# Editing an antibody Fv against coenzyme PQQ synthesis D

The target is coenzyme PQQ synthesis D from Thermoanaerobacteraceae.

Target sequence: MAKKNNNFMLYVPIHSKKLMWEENDNIVKLLFRHDKIVERLVRLFIKRPKITTIELDEIGSTVWKLIDGKRTVYDIGIKLKEVYGDKAEPTYDRLNKYLRYLHQNGWIRWRIQ

Starting Fv, numbered sequentially along each chain: VH: QVQLVQSGAEVKKPGASVKVSCKGSGYTFTSYYIHWVRQAPGQRLEWIGEIQPSTGKTKYNQKFKGRVTLTVDISASTAYMELSSLRSEDTAVYYCARRDPLGDLTALDIWGQGTLVTVSS VL: DVVMTQSPLSLPVTPGEPASISCRSSQSLMDLDGDNYLNWYLQKPGQSPQLLIYGASNRFSGVPDRFSGSGSGTDFTLKISRVEAEDVGVYYCMQDDYPEDTFGQGTKVEIK

Here is the predicted structure of the unmutated complex.
């Protein structure tokens, strides 16, 4: 088992490989495979897996695009302050909540340093 | 049948550019990322970069910084890799390969046949 | 960059006997959820690489069960339980944990 860093600010997020995403007008859409249980029920009637689409808001889209598997949570927060200034405050409280939400949904993972 | 078919071998002089094509057939071209990998004679495989055909979004190996450009022509189901300012050490077989980001399998499952690019004076 | 190191680099084998190839990464390829981002490819003579194992231990469709992958973190192994003549070629491990994928040096498997 890999050792966990006790400082979340040093975590490095990386996009899940099990989703696709695209960008229009600086807004990110995530595309990912539907729930496997629902897919089995759909296969009784339709022979294609369902794809779920989720649209991120403006700041969420900016965070998503900053996730590159190299930037730490701290580095992402610095860039958000540079782009949005006071509009991003309280930067790390909001960023930490959002990144944990993305992870809970399986849309990002954490690289081990 | 799912396949990636690449353009033919090329001979180039140092300083020139080369553009290799990779045509996908038997599948929905825009559903898969296209990766480029090269192999110099007797050397390991080396990742060059990837492109998402639906958006044109790319990622590159920093080693090739500024020398490689990946593009697609969706209507022709074809990906392209252009490598500029060629050097003798760029002599290699260049492969394209695909990855399904939405499937259970996220590795490179289908590879093109390879394109030999020879750089010599 | 993540450095991938294979051993041995050359592996002469007798048909019917087992073979084992080691791959080590300079950094852990395991995420906090326990998934490992390590793949194995075989390049037969004169051919393009073909996928054998993904996610350290999952056999790709159509790959014979004599091939198995194991390991986690930084140390990974590919085993062939009984080598056949068609298994000759160069075996590569590859990490796809980082944005920039990297391959091992390759292990050339050939018949004694």
């Amino acid at each position: 088992m890999a050792k966990k860093n006790n400082n979340f600010m040093l975590y490095v997020p990386i996009h899940s490989k099990k989703l696709m995403w695209e960008e229009n007008d600086n807004i990110v859409k995530l595309l990912f495979r539907h729930d496997k249980i629902v897919e089995r029920l759909v296969r009784l009637f339709i022979k294609r897996p369902k794809i779920t689409t989720i649209e991120l808001d403006e700041i969420g889209s900016t965070v998503w695009k900053l996730i590159d598997g190299k930037r730490t949570v701290y580095d992402i927060g610095i860039k958000l302050k540079e782009v949005y200034g006071d509009k991003a405050e309280p930067t790390y409280d909001r960023l930490n909540k959002y990144l944990r939400y993305l992870h809970q949904n399986g849309w990002i993972r954490w690289r081990i340093q | 049948q799912v396949q990636l078919v690449q353009s033919g071998a090329e001979v180039k002089k140092p300083g020139a550019s080369v553009k290799v094509s990779c045509k996908g057939s038997g599948y929905t071209f825009t559903s898969y990322y296209i990766h480029w990998v090269r192999q110099a004679p007797g050397q390991r495989l080396e990742w060059i970069g990837e492109i998402q055909p639906s958006t044109g979004k790319t990622k590159y190996n920093q080693k090739f910084k500024g020398r490689v450009t990946l593009t697609v022509d969706i209507s022709a189901s074809t990906a392209y890799m252009e490598l500029s300012s060629l050097r003798s050490e760029d002599t290699a077989v260049y492969y394209c390969a695909r990855r399904d980001p939405l499937g259970d399998l996220t590795a490179l499952d289908i590879w093109g046949q390879g394109t030999l690019v020879t750089v010599s004076s | 960059d993540v450095v991938m190191t294979q051993s041995p680099l050359s592996l002469p084998v007798t048909p019917g006997e087992p073979a084992s190839i080691s791959c080590r990464s300079s950094q852990s390829l395991m995420d906090l959820d326990g998934d490992n981002y390590l793949n194995w490819y075989l390049q037969k003579p004169g051919q393009s690489p073909q996928l054998l194992i993904y996610g350290a231990s999952n056999r790709f469709s159509g790959v014979p069960d004599r091939f198995s992958g194991s390991g986690s973190g930084t140390d990974f192994t590919l085993k062939i339980s009984r080598v056949e003549a068609e298994d000759v070629g160069v075996y590569y491990c590859m990490q796809d944990d980082y944005p920039e994928d990297t391959f091992g040096q390759g292990t050339k498997v050939e018949i004694k």

All binding outcomes are computed from predicted structures; nothing here is measured.

## Variant 1

With heavy G103->A + light L32->G + light E100->F, computed binding goes down, so the starting Fv remains the working design. Light L32, in CDR-L1, lies against target K4, Y11, W110 and I112, while the other two positions contribute little contact. Glycine removes that hydrophobic side chain, a plausible cause, although the variant has no reliable pose to confirm it.

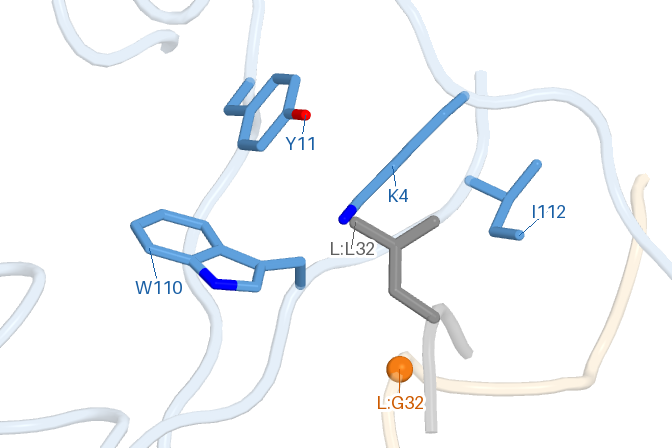
Light L32->G laid onto the earlier pose, with the old side chain gray, the new residue orange and target K4, Y11, W110 and I112 blue. Dashes in these pictures mark polar contacts in a single prediction; some don't hold up in repeat predictions, and the text doesn't count them.

## Variant 2

Heavy S54->I + heavy R99->D + heavy L105->F + light M30->Q outperforms the working design in silico, and all four edits carry forward. In CDR-H3, R99 holds a positive charge near target K17, whereas D99 forms a salt bridge with target K18. Heavy I54 packs against target M20 and R33, where serine only grazes M20, and the heavy F105 backbone gains a hydrogen bond to target K18.

Light Q30 gives up methionine's packing on target M1 and A2, and the pose shifts. Replacing repulsion with attraction probably helps, but no edit is tested alone.

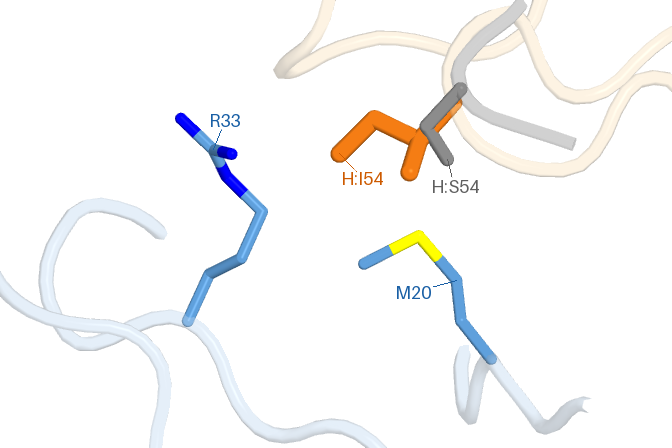
Heavy S54->I beside target M20 and R33, with the old binder laid onto the new pose.

## Variant 3

Heavy K57->F + light D33->Q sends computed binding sharply down. In the working design, heavy K57 rests on target W21 and light D33 hydrogen-bonds to target H103. The variant cannot be placed confidently, so either the rigid ring or the longer, uncharged glutamine could be responsible.

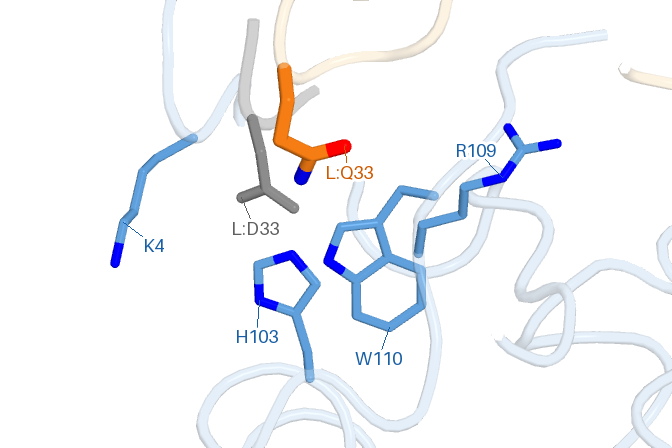
Light D33->Q with target K4, H103, R109 and W110.

## Variant 4

The combination heavy T106->N + light Q30->L + light L32->F + light Y98->F underperforms in silico. Heavy N106 loses threonine's hydrogen bond to target K17. Light F98 stays on target I14 and bonds to R111 through its own backbone, but stops packing on target K70 and R111. Light F32 preserves leucine's contacts and light position 30 remains marginal, so the lost interactions elsewhere seem likelier causes.

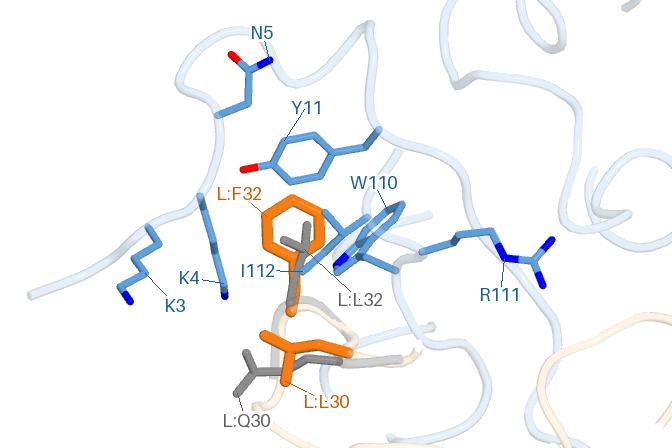
Light L32->F + light Q30->L near target K4, Y11, W110 and I112.

## Variant 5

After heavy Y33->W + heavy Q52->V + heavy I54->E + heavy D99->W, computed binding goes down steeply. No dependable pose emerges. The edits remove the acid paired with target K18, put a charge where isoleucine meets hydrophobic target M20, and enlarge the ring that lies against both. Any of these could hurt.

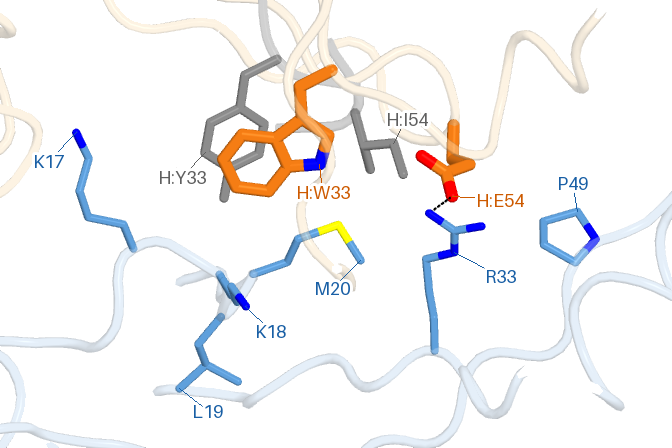
Heavy Y33->W + heavy I54->E around target K17, K18, M20 and R33.

## Variant 6

Heavy T106->Q + light D33->Y underperforms by a wide margin in silico. The original short side chains hydrogen-bond to target K17 and H103, respectively. Larger replacements may miss that geometry, though their contacts cannot be modelled with confidence.

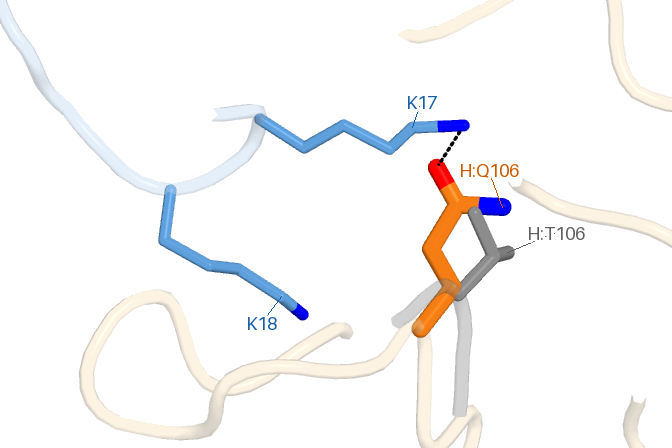
Heavy T106->Q beside target K17 and K18.

## Variant 7

With heavy S31->D + heavy Y33->F, computed binding goes up, and this becomes the working design. In CDR-H1, D31 trades serine's hydrogen bonds to target R33 and D35 for a salt bridge with that arginine. Heavy F33 loses tyrosine's bond to the target K17 backbone but still packs on target K18 and M20. The hydroxyl appears dispensable here, and the new charge pair may supply the gain.

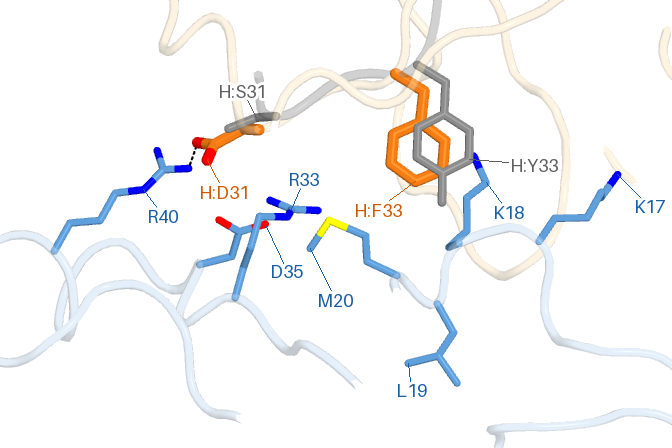
Heavy Y33->F + heavy S31->D with target K18, M20, R33 and D35.

## Variant 8

Heavy F33->I + light D31->S + light Y98->T underperforms the working design in silico. Heavy I33 reaches target K18 but no longer M20, and light T98 loses tyrosine's packing on target I14. Light position 31 makes only glancing contact either way. Smaller side chains may cover the hydrophobic spots less well, and the salt bridge from light D96 to target K17 also disappears.

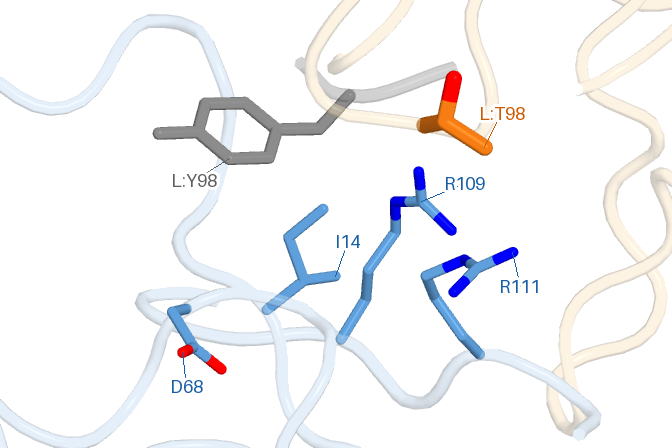
Light Y98->T among target I14, D68, R109 and R111.

## Variant 9

For heavy D31->S + heavy I54->S + heavy D104->G + light Y98->F, computed binding goes far down. Heavy D104 ordinarily hydrogen-bonds to target S16 and the backbone of K17 and K18, and pairs with target R109. Glycine has no side chain for this network. However, two retained edits are also reversed and the pose is uncertain, so the loss may be shared.

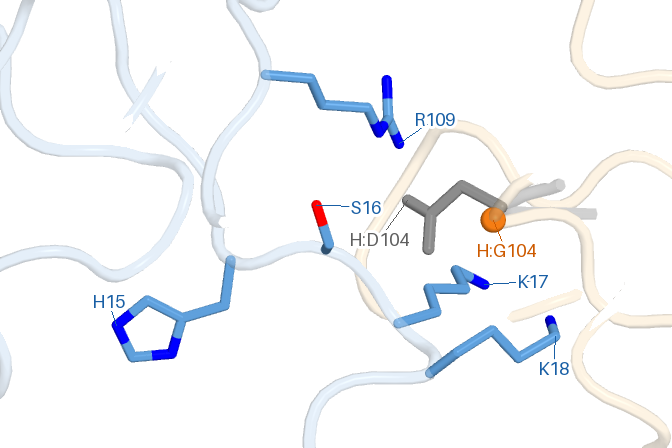
Heavy D104->G next to target S16, K17, K18 and R109.

## Variant 10

Heavy I34->M + heavy D100->N + light P99->E outperforms in silico and becomes the working design. Before and after, heavy position 100 only brushes target K18, and the other two make no lasting contact. Nearby, light D97 gains a backbone hydrogen bond to target R109 but loses its salt bridge with R111, while light Y98 moves from target I14 to R111. These contacts do not clearly explain the gain.

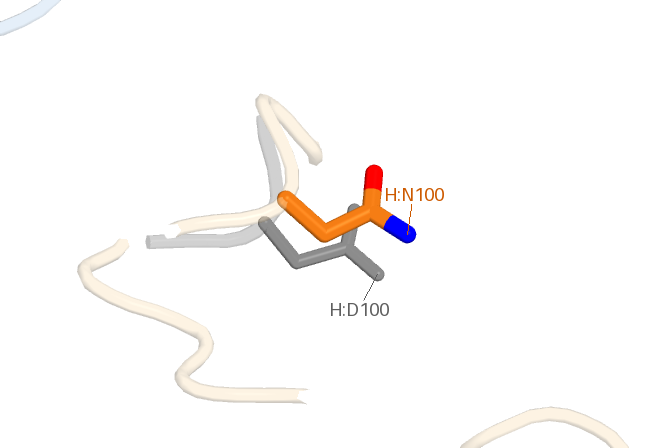
Heavy D100->N, with no target residue close enough to draw.

## Variant 11

Heavy K59->Y + light D31->W + light D97->Q + light Y98->N takes computed binding a long way down. In CDR-L3, Q97 loses the salt bridge to target R109 and the backbone bonds to target R109 and R111, while N98 gives up packing on the latter. Light W31 gains packing on target I14 and both arginines, and other light-chain acids pair with target R109, but these additions apparently fail to compensate.

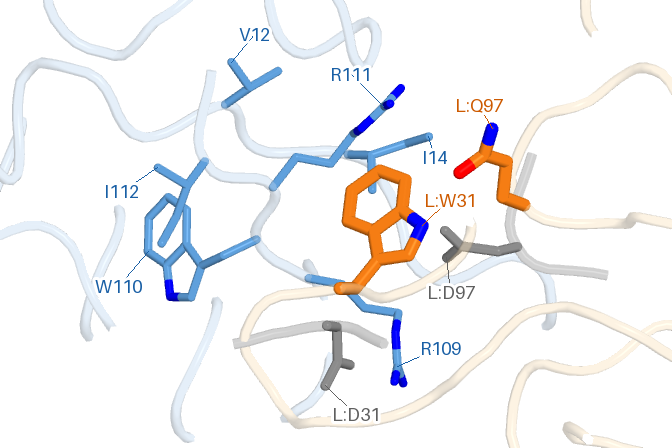
Light D31->W + light D97->Q near target I14, R109 and R111.

## Variant 12

The variant heavy T28->A + heavy K57->S + light D33->N greatly underperforms in silico. Heavy K57 lies along target W21 and hydrogen-bonds to its backbone, whereas serine scarcely reaches it. Light N33 loses the bond to target H103 despite matching aspartate in size, suggesting that charge matters there. Heavy A28 sheds only a faint contact with target K50.

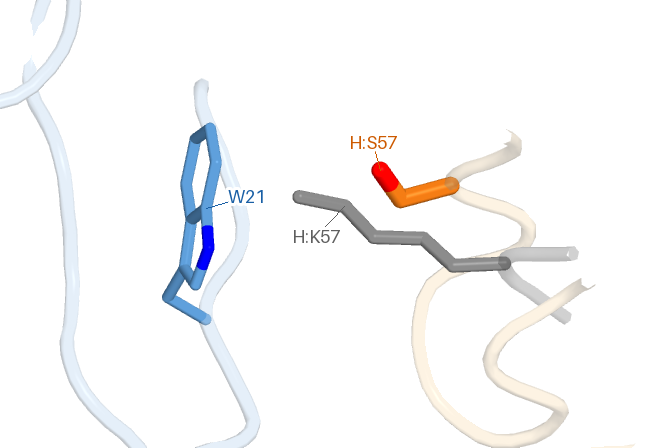
Heavy K57->S beside target W21.

## Variant 13

With heavy F33->Y + heavy D104->G + heavy F105->L + light Y98->F, computed binding goes down heavily. There is no trustworthy pose to inspect. Losing the heavy D104 network around target S16 to K18 is again a reasonable explanation, but variant 9 shares the light Y98->F edit too, so the aspartate is never isolated.

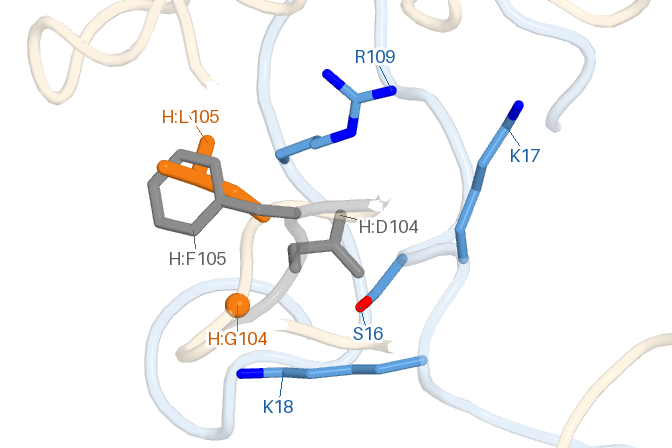
Heavy D104->G + heavy F105->L with target S16, K17, K18 and R109.

## Variant 14

Heavy F33->Y + light L32->D underperforms severely in silico. Its pose is unresolved, but tyrosine at heavy position 33 fits earlier working designs, which points toward the light-chain edit. Light L32 nestles against target Y11, W110 and I112, where an aspartate would probably shed water without finding a charged partner.

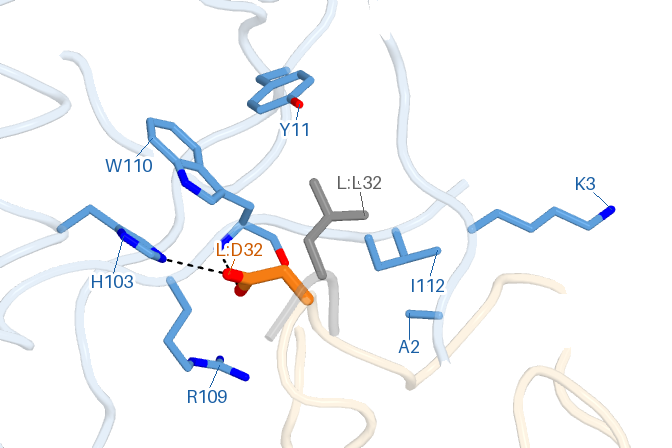
Light L32->D near target Y11, W110 and I112.

## Variant 15

Following heavy F33->Q + heavy K57->L + heavy N100->D, computed binding goes sharply down. Heavy Q33 loses the ring's packing on target K18 and M20, and heavy L57 keeps neither lysine's hydrogen bond nor its close fit to target W21. Heavy position 100 has little contact to lose, though this reverses a retained edit. Weaker contact along this stretch of the target plausibly explains the result.

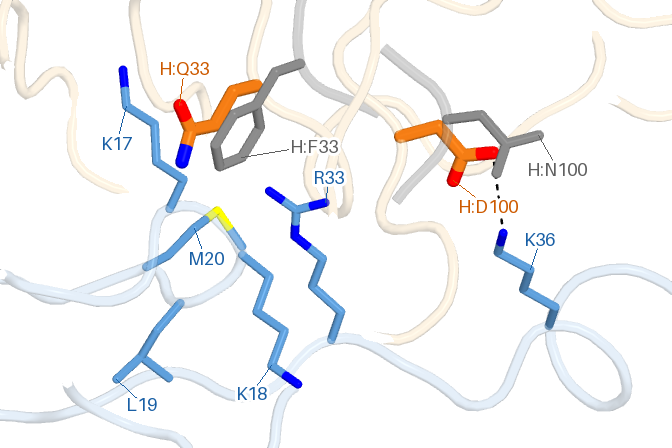
Heavy F33->Q + heavy N100->D around target K17, K18 and M20.

## Variant 16

Heavy D99->L + heavy F105->L + light Q30->L + light E99->T strongly underperforms in silico. Target K18 loses both its salt bridge with heavy D99 and its bond to the heavy F105 backbone. Light Q30, which by now touches target M1, A2 and I112, keeps only I112 as leucine, and light T99 merely skims target D68. The pose shifts, perhaps because these polar anchors are gone.

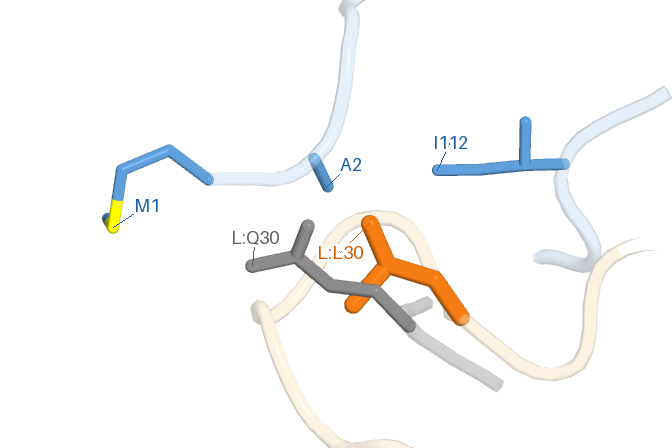
Light Q30->L with target M1, A2 and I112.

## The final design

Variant 10 is the best overall, with computed binding far above the start. It carries heavy S31->D + Y33->F + I34->M + S54->I + R99->D + D100->N + L105->F and light M30->Q + P99->E.

Final sequence: VH: QVQLVQSGAEVKKPGASVKVSCKGSGYTFTDYFMHWVRQAPGQRLEWIGEIQPITGKTKYNQKFKGRVTLTVDISASTAYMELSSLRSEDTAVYYCARDNPLGDFTALDIWGQGTLVTVSS VL: DVVMTQSPLSLPVTPGEPASISCRSSQSLQDLDGDNYLNWYLQKPGQSPQLLIYGASNRFSGVPDRFSGSGSGTDFTLKISRVEAEDVGVYYCMQDDYEEDTFGQGTKVEIK

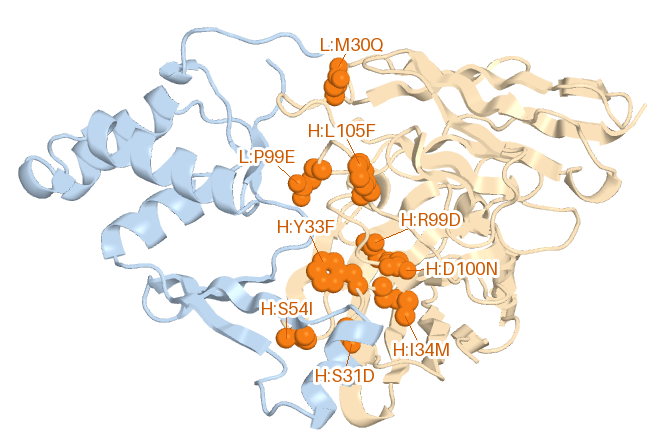
The final complex, with the target pale blue, the binder pale orange and side chains that differ from the start as orange spheres.

## What this target wants

The predictions favor acids facing the target's lysines and arginines: heavy D99 at target K18, light D96 at target K17, and heavy D104 and light D97 at target R109. Heavy D31 sits by target R33, although its final contact is through its own backbone. Short polar side chains add hydrogen bonds, from heavy T106 to target K17 and from light D33 to target H103.

They also favor hydrophobic packing in two places: heavy F33 and I54 around target M20, and light L32 against target Y11, W110 and I112. At heavy position 57, lysine offers target W21 both a long packing surface and a hydrogen-bond donor, while the light Y98 ring covers target R111.

Because every variant combines edits, these preferences are inferences. They argue against placing positive charge at heavy position 99, removing the interface acids, shrinking or charging the hydrophobic contacts, and replacing heavy K57 or light Y98.